# A nanobody against EutP, one side chain at a time

Let's begin on the surface our nanobody covers. It belongs to the ethanolamine utilization protein EutP from Desulfobotulus, and it is a largely hydrophobic patch of helices and loops, with arginines at one edge.

Here is the target: MPKTMKRVLLIGENGVGKTALMEALSGQRPATRRPMALEFCGPFINTPGEFLENRRFYPAIITTSADCDMVLMIQDATRISSLFPPQFATLFTRRVLGVVSRAEAPENQVERAKRFLQNAGAKEIVCWNTETGEGLGALKSLIF

And here is our starting binder: EVQLVESGGGLVQAGGSLRLSCVASGISVSTAILAWYRQPPGNERDWVATIFLEILRYADSVKGRFTVSRDNAKNTLYLQMNSLEPEDTATYYCWDMINDIWGQGTLVTVSS

Predicted complex (target, then binder):
Amino acid sequence: MPKTMKRVLLIGENGVGKTALMEALSGQRPATRRPMALEFCGPFINTPGEFLENRRFYPAIITTSADCDMVLMIQDATRISSLFPPQFATLFTRRVLGVVSRAEAPENQVERAKRFLQNAGAKEIVCWNTETGEGLGALKSLIF
Amino acid sequence: EVQLVESGGGLVQAGGSLRLSCVASGISVSTAILAWYRQPPGNERDWVATIFLEILRYADSVKGRFTVSRDNAKNTLYLQMNSLEPEDTATYYCWDMINDIWGQGTLVTVSS
Repeated sequence: MPKTMKRVLLIGENGVGKTALMEALSGQRPATRRPMALEFCGPFINTPGEFLENRRFYPAIITTSADCDMVLMIQDATRISSLFPPQFATLFTRRVLGVVSRAEAPENQVERAKRFLQNAGAKEIVCWNTETGEGLGALKSLIF
Repeated sequence: EVQLVESGGGLVQAGGSLRLSCVASGISVSTAILAWYRQPPGNERDWVATIFLEILRYADSVKGRFTVSRDNAKNTLYLQMNSLEPEDTATYYCWDMINDIWGQGTLVTVSS
């Protein structure tokens, strides 16, 4: 039986690399980005970062995830803060992967991003070096 | 204005049971994203459980012993705690994730 991923939801602040990650994982170029709208690329659904900025959108994120097989929570290593609330990941009934984007950053920054994702409840975390692509193989193996 | 008021804490023997209540105003418990946390003496707050719609999640340390429920007519969230252990001694808080509002807490002491 061929392995197929039905849908994968991406969650993260604007600018953390969600679009680049979708392209790298799917091999497809995403459509033109529209503000405040879901973006689709192959099996991937990207939520706008604005949905994390305004917590009133959290129910929409959670209900959208119910139609997905997996959720990726993406934290940029260079950010000194995170918009993910504590235990946010527990609200998803599907498997959650934490992704540290820009893992080429200094080790202490990568570790800080891991702690943000852990506080948010992500149990499985993969680091993605956006310059070399290191980590994409592990992500593809976990997703597909 | 969103307010959360916990009650039902007290002293209980190990192996006993308690039910905590969190009465909400300014939100509806039927649609809110609500959680129980606890803070043991001298420690940080630990996540206990989360409820949103039909989604119920529990920390491993309380699975099978604690049950979250709500009464929409009373706009109240409950935490039923069974088979209590001394390690469950803590101040218990409810939390509204969307509004980032905490209750004042209610103290539970479990004696041996």

Every structure and binding change we discuss is computed by a prediction model, not measured. Numbering runs sequentially along each chain, without an antibody scheme. We compare each candidate with the reference, the best design so far.

## 1. I33R, R57Q

We first mutate binder I33, which rests on target L91 from CDR1, and binder R57, which hydrogen-bonds to the backbone of target T90 from CDR2. Set against the reference, the predicted affinity comes out far behind. No reliable pose emerges. Burying a charge beside leucine may be costly, but either mutation could be responsible.

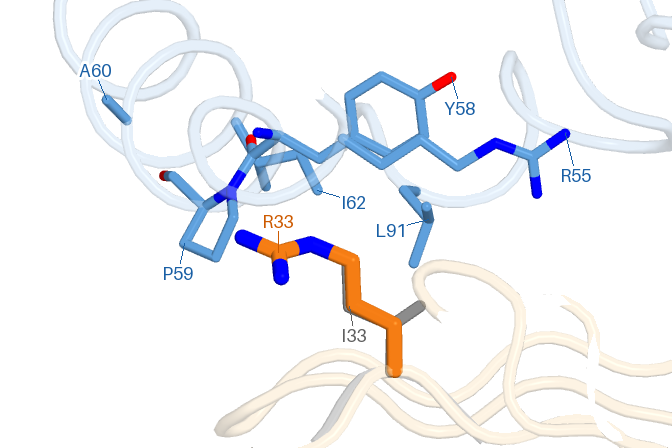
I33R is laid onto the earlier pose near target Y58 and L91, with the old side chain gray, the new orange and target residues blue. Each close-up shows one of several predicted models, with close polar atoms joined by dashes; a bond that most other predictions lack is treated as absent in the text.

## 2. I33A, T50I, I55V, I98F

Binder I33 and T50 both touch target L91, binder I55 grazes it, and I98 in CDR3 lies against target R55, R56 and P59. This candidate is predicted to bind far less tightly than the reference. The new I50 and V55 meet L91, and F98 reaches target Y58, P59 and I62, but A33 hardly reaches L91. Perhaps hydrophobic contacts elsewhere cannot replace that isoleucine.

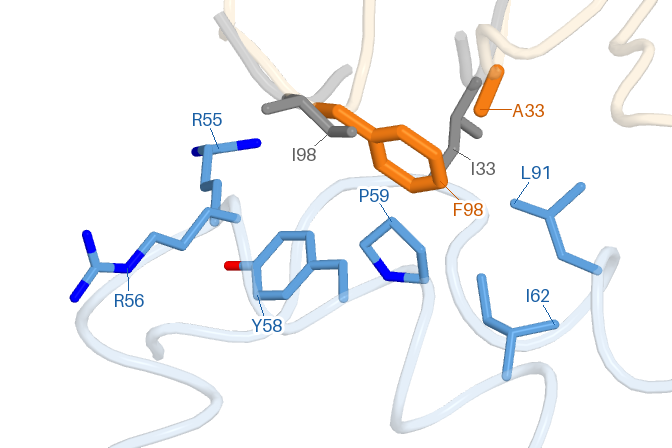
I98F and I33A appear with target R55, Y58, P59, I62 and L91.

## 3. L53K, E54A, L56I, R57K

All four mutations sit in CDR2, and of the old residues only R57 steadily touches the target, at T90. With these in place, the modelled binder engages the target better than the reference does. K57 hydrogen-bonds to the backbone of both target T90 and F92, so lysine may fit this loop better. Binder T50 also gains a hydrogen bond to T90, and binder I33 picks up target Y58. We cannot apportion the credit, and all four carry forward.

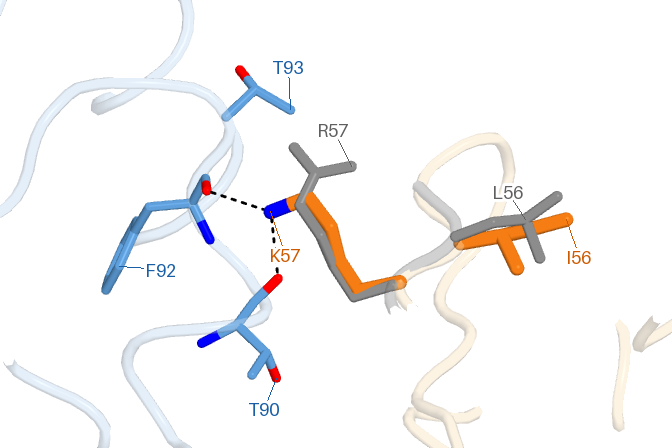
R57K and L56I are drawn with target T90, F92 and T93.

## 4. I33V, F52W, N99E, D100N

Binder I33 now touches target Y58 and L91, while F52 in CDR2 covers target P59 and I62. In CDR3, N99 has no stable partner and D100 only brushes target R55. The computed verdict: a probable large impairment. The binder finds no convincing placement, possibly because a smaller residue at 33 and a larger one at 52 spoil the hydrophobic fit.

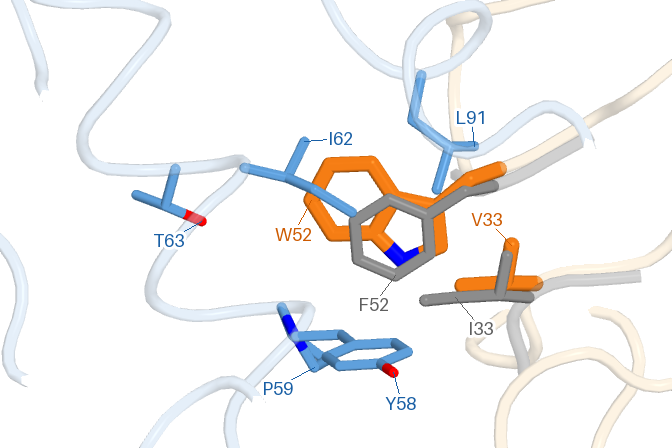
F52W and I33V are shown with target Y58, P59, I62 and L91.

## 5. T50V, D100K

Here we replace binder T50, hydrogen-bonded to target T90, and binder D100, at the fringe of target R55. According to the prediction, this candidate binds better, so it becomes the reference. V50 leans on target L91, and K100 lies against R55 despite their shared charge. The backbone hydrogen bond to R55 shifts from binder M97 to I98. Added packing may outweigh the repulsion, though neither mutation is isolated.

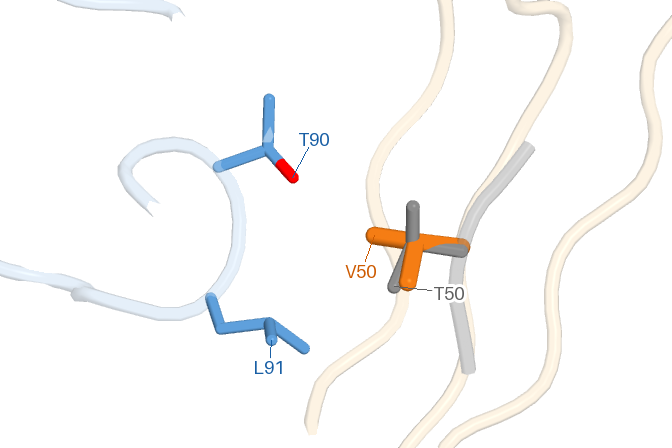
T50V sits beside target T90 and L91.

## 6. F52L

Now binder F52, the ring over target P59 and I62, becomes leucine. In the model, this renders the binder far less sticky toward the target. We get no trustworthy pose, but a lone mutation lets us infer that hydrophobicity is not enough here: the ring's size or flatness probably matters.

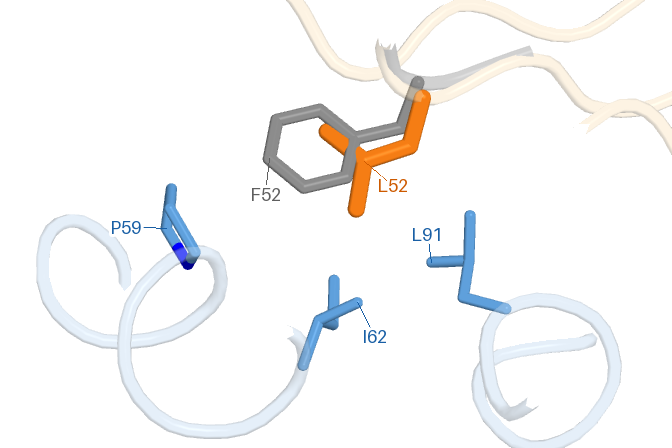
F52L is laid onto the earlier pose beside target P59, I62 and L91.

## 7. V50T, F52Y

Binder V50, against target L91, returns to threonine, and binder F52, against target P59 and I62, gains a hydroxyl. The predicted affinity comes out ahead, and both mutations enter the reference. T50 hydrogen-bonds to target T90 while still touching L91, and Y52 settles against I62 and L91. Together they may enclose that leucine more snugly.

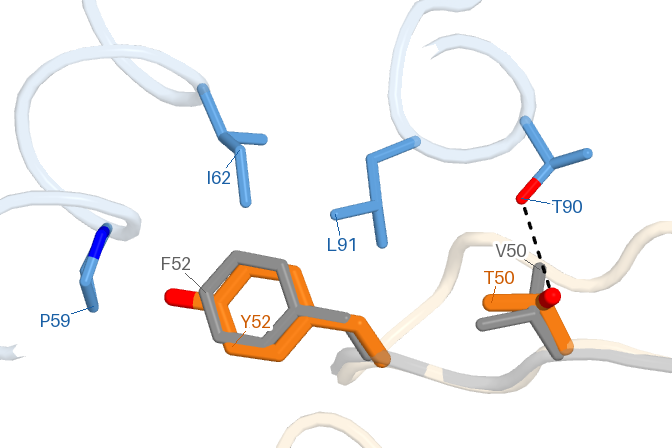
F52Y and V50T appear with target P59, I62, T90 and L91.

## 8. I33S, N99R

Binder I33 sits against target Y58 and L91, while binder N99 just skims target R56. This candidate is expected to bind far less tightly than the reference. With no dependable pose, we can only suspect that serine is too small and polar, or that the arginine repels R56.

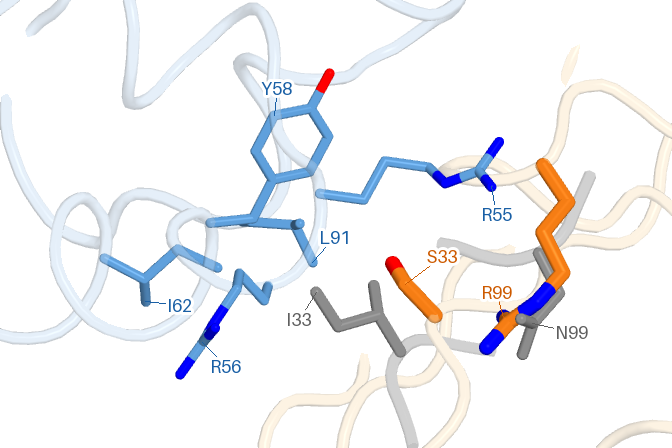
I33S and N99R are drawn with target R55, R56, Y58 and L91.

## 9. Y52F, I55V

We trim two CDR2 residues: Y52, on target I62 and L91, and I55, on target L91 and T93. With both mutations in place, predicted engagement is worse, and the reference stands. V55 keeps the same partners, while F52 trades L91 for target P59. That hints at a preference for tyrosine, although the shorter valine may contribute.

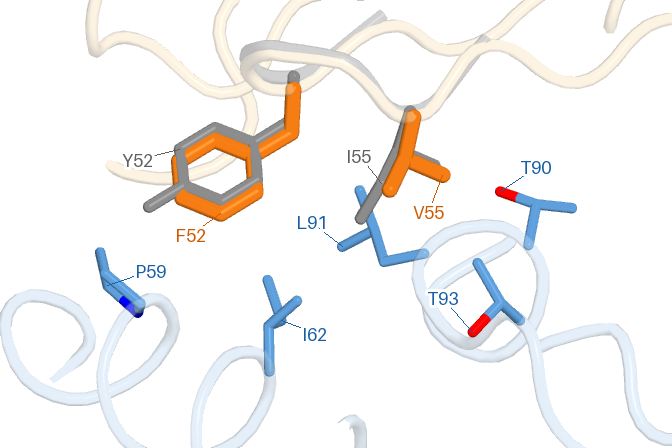
I55V and Y52F are shown with target P59, I62, L91 and T93.

## 10. K100R

Binder K100, lying along target R55, becomes arginine. The model's verdict: a probable improvement, and our new reference. R100 stays against R55, like charges still close, and adds a hydrogen bond to target Y58. Since the charge is unchanged, the gain plausibly comes from the guanidinium group's reach and hydrogen bonding.

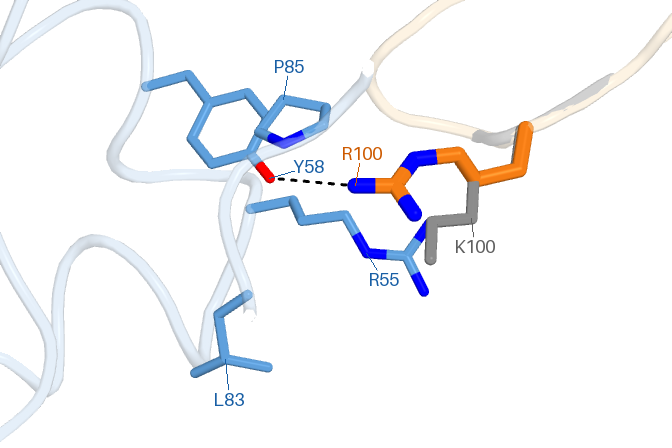
K100R appears with target R55, Y58, L83 and P85.

## 11. I33G

This mutation removes the binder side chain that touches target Y58 and L91. According to the prediction, the candidate binds far worse than the reference. No settled pose remains, and this time position 33 alone is responsible. Glycine probably leaves a cavity and may also loosen CDR1.

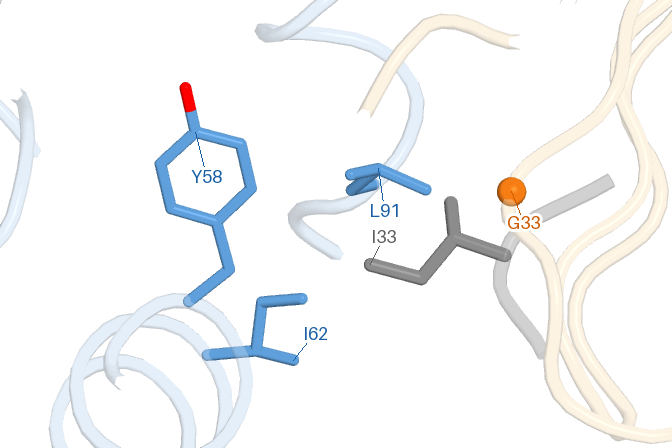
I33G is drawn with target Y58, I62 and L91.

## 12. I33R, Y52H, W95H, I98S

Binder I33 and Y52 flank target L91; in CDR3, W95 rests on target P86, and I98 on target R55 and P59. These mutations render the modelled binder far less sticky. It has no clear pose, presumably because so much hydrophobic surface turns polar at once.

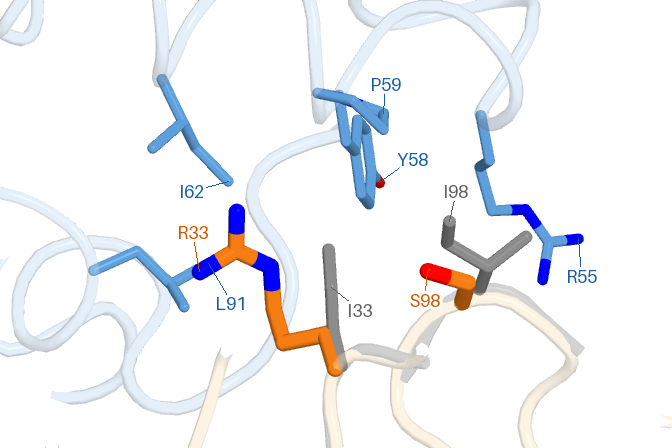
I33R and I98S are laid onto the earlier pose near target R55, Y58, P59 and L91.

## 13. I33V, Y52M

Both replacements are hydrophobic. Binder I33 and Y52 share target L91, and touch target Y58 and I62 respectively. Against the reference, the computed affinity falls far behind. The model cannot place the binder with confidence, which suggests that shape matters at one or both positions.

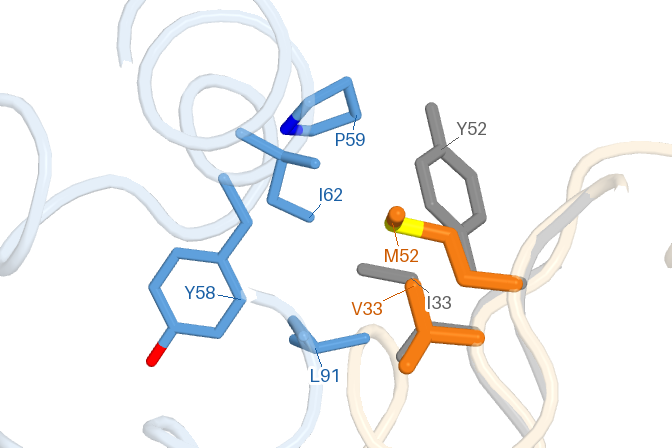
Y52M and I33V are laid onto the earlier pose near target Y58, I62 and L91.

## 14. T50V, N99D

Binder T50 hydrogen-bonds to target T90 and touches L91, while binder N99 has no lasting contact. By prediction, this candidate may well bind about as tightly as the reference, which stays. D99 forms a salt bridge with target R56, but V50 gives up the hydrogen bond and binder Y52 slips off L91. The gain and losses may cancel.

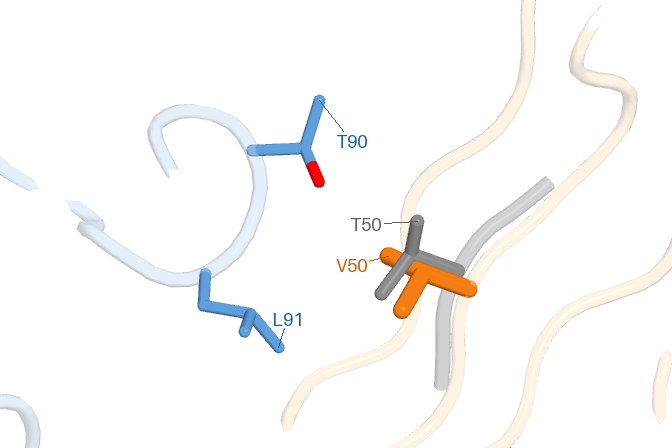
T50V is shown against target T90 and L91.

## 15. I33L, T50S

Binder I33, on target Y58 and L91, changes its branching, and binder T50, on target T90 and L91, loses a methyl. With these in place, predicted engagement is far worse than the reference's. Yet L33 touches target Y58, P59, I62 and L91, and S50 retains the hydrogen bond. Binder S50 and Y52 both lose their hold on L91, so wider contact may come at the neighbours' expense.

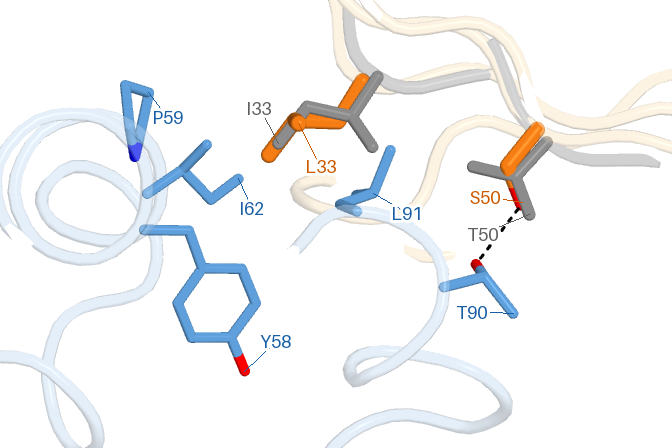
I33L and T50S appear with target Y58, P59, I62, T90 and L91.

## What this target wants

The best design overall is candidate 10: EVQLVESGGGLVQAGGSLRLSCVASGISVSTAILAWYRQPPGNERDWVATIYKAIIKYADSVKGRFTVSRDNAKNTLYLQMNSLEPEDTATYYCWDMINRIWGQGTLVTVSS

It carries F52Y, L53K, E54A, L56I, R57K and D100R, and is predicted to bind far better than the start, with a confidently modelled interface.

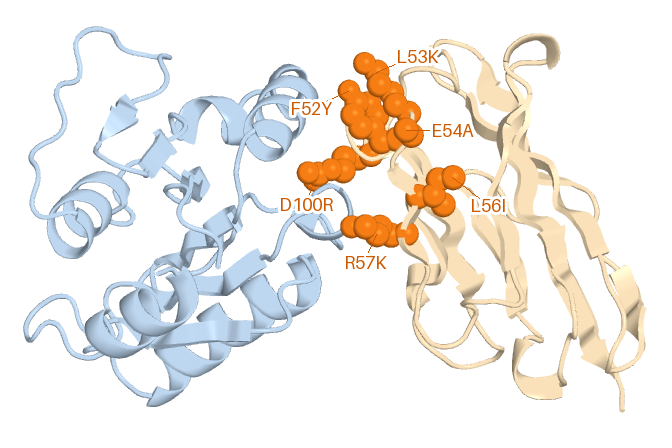
The final complex shows the target in pale blue and the binder in pale orange, with side chains changed from the start as orange spheres.

So what do we take away? The predictions favor a close hydrophobic fit around target L91, Y58 and I62, built from binder I33, I55 and a ring at 52, probably best as tyrosine. Binder W47, W95 and M97 cover the target stretch from P85 to L91, and binder I98 meets target R55 and P59, though none is tested alone.

Around that core, the predictions favor hydrogen-bond donors: binder K57 for the backbone of target T90 and F92, and binder R100 for target Y58, despite the nearby positive charge. Threonine suits binder position 50, with valine apparently tolerated.

They disfavor losing the ring at 52, making the core polar, or replacing I33. Every candidate mutated at 33 fares far worse in the model, although only glycine is tested there by itself.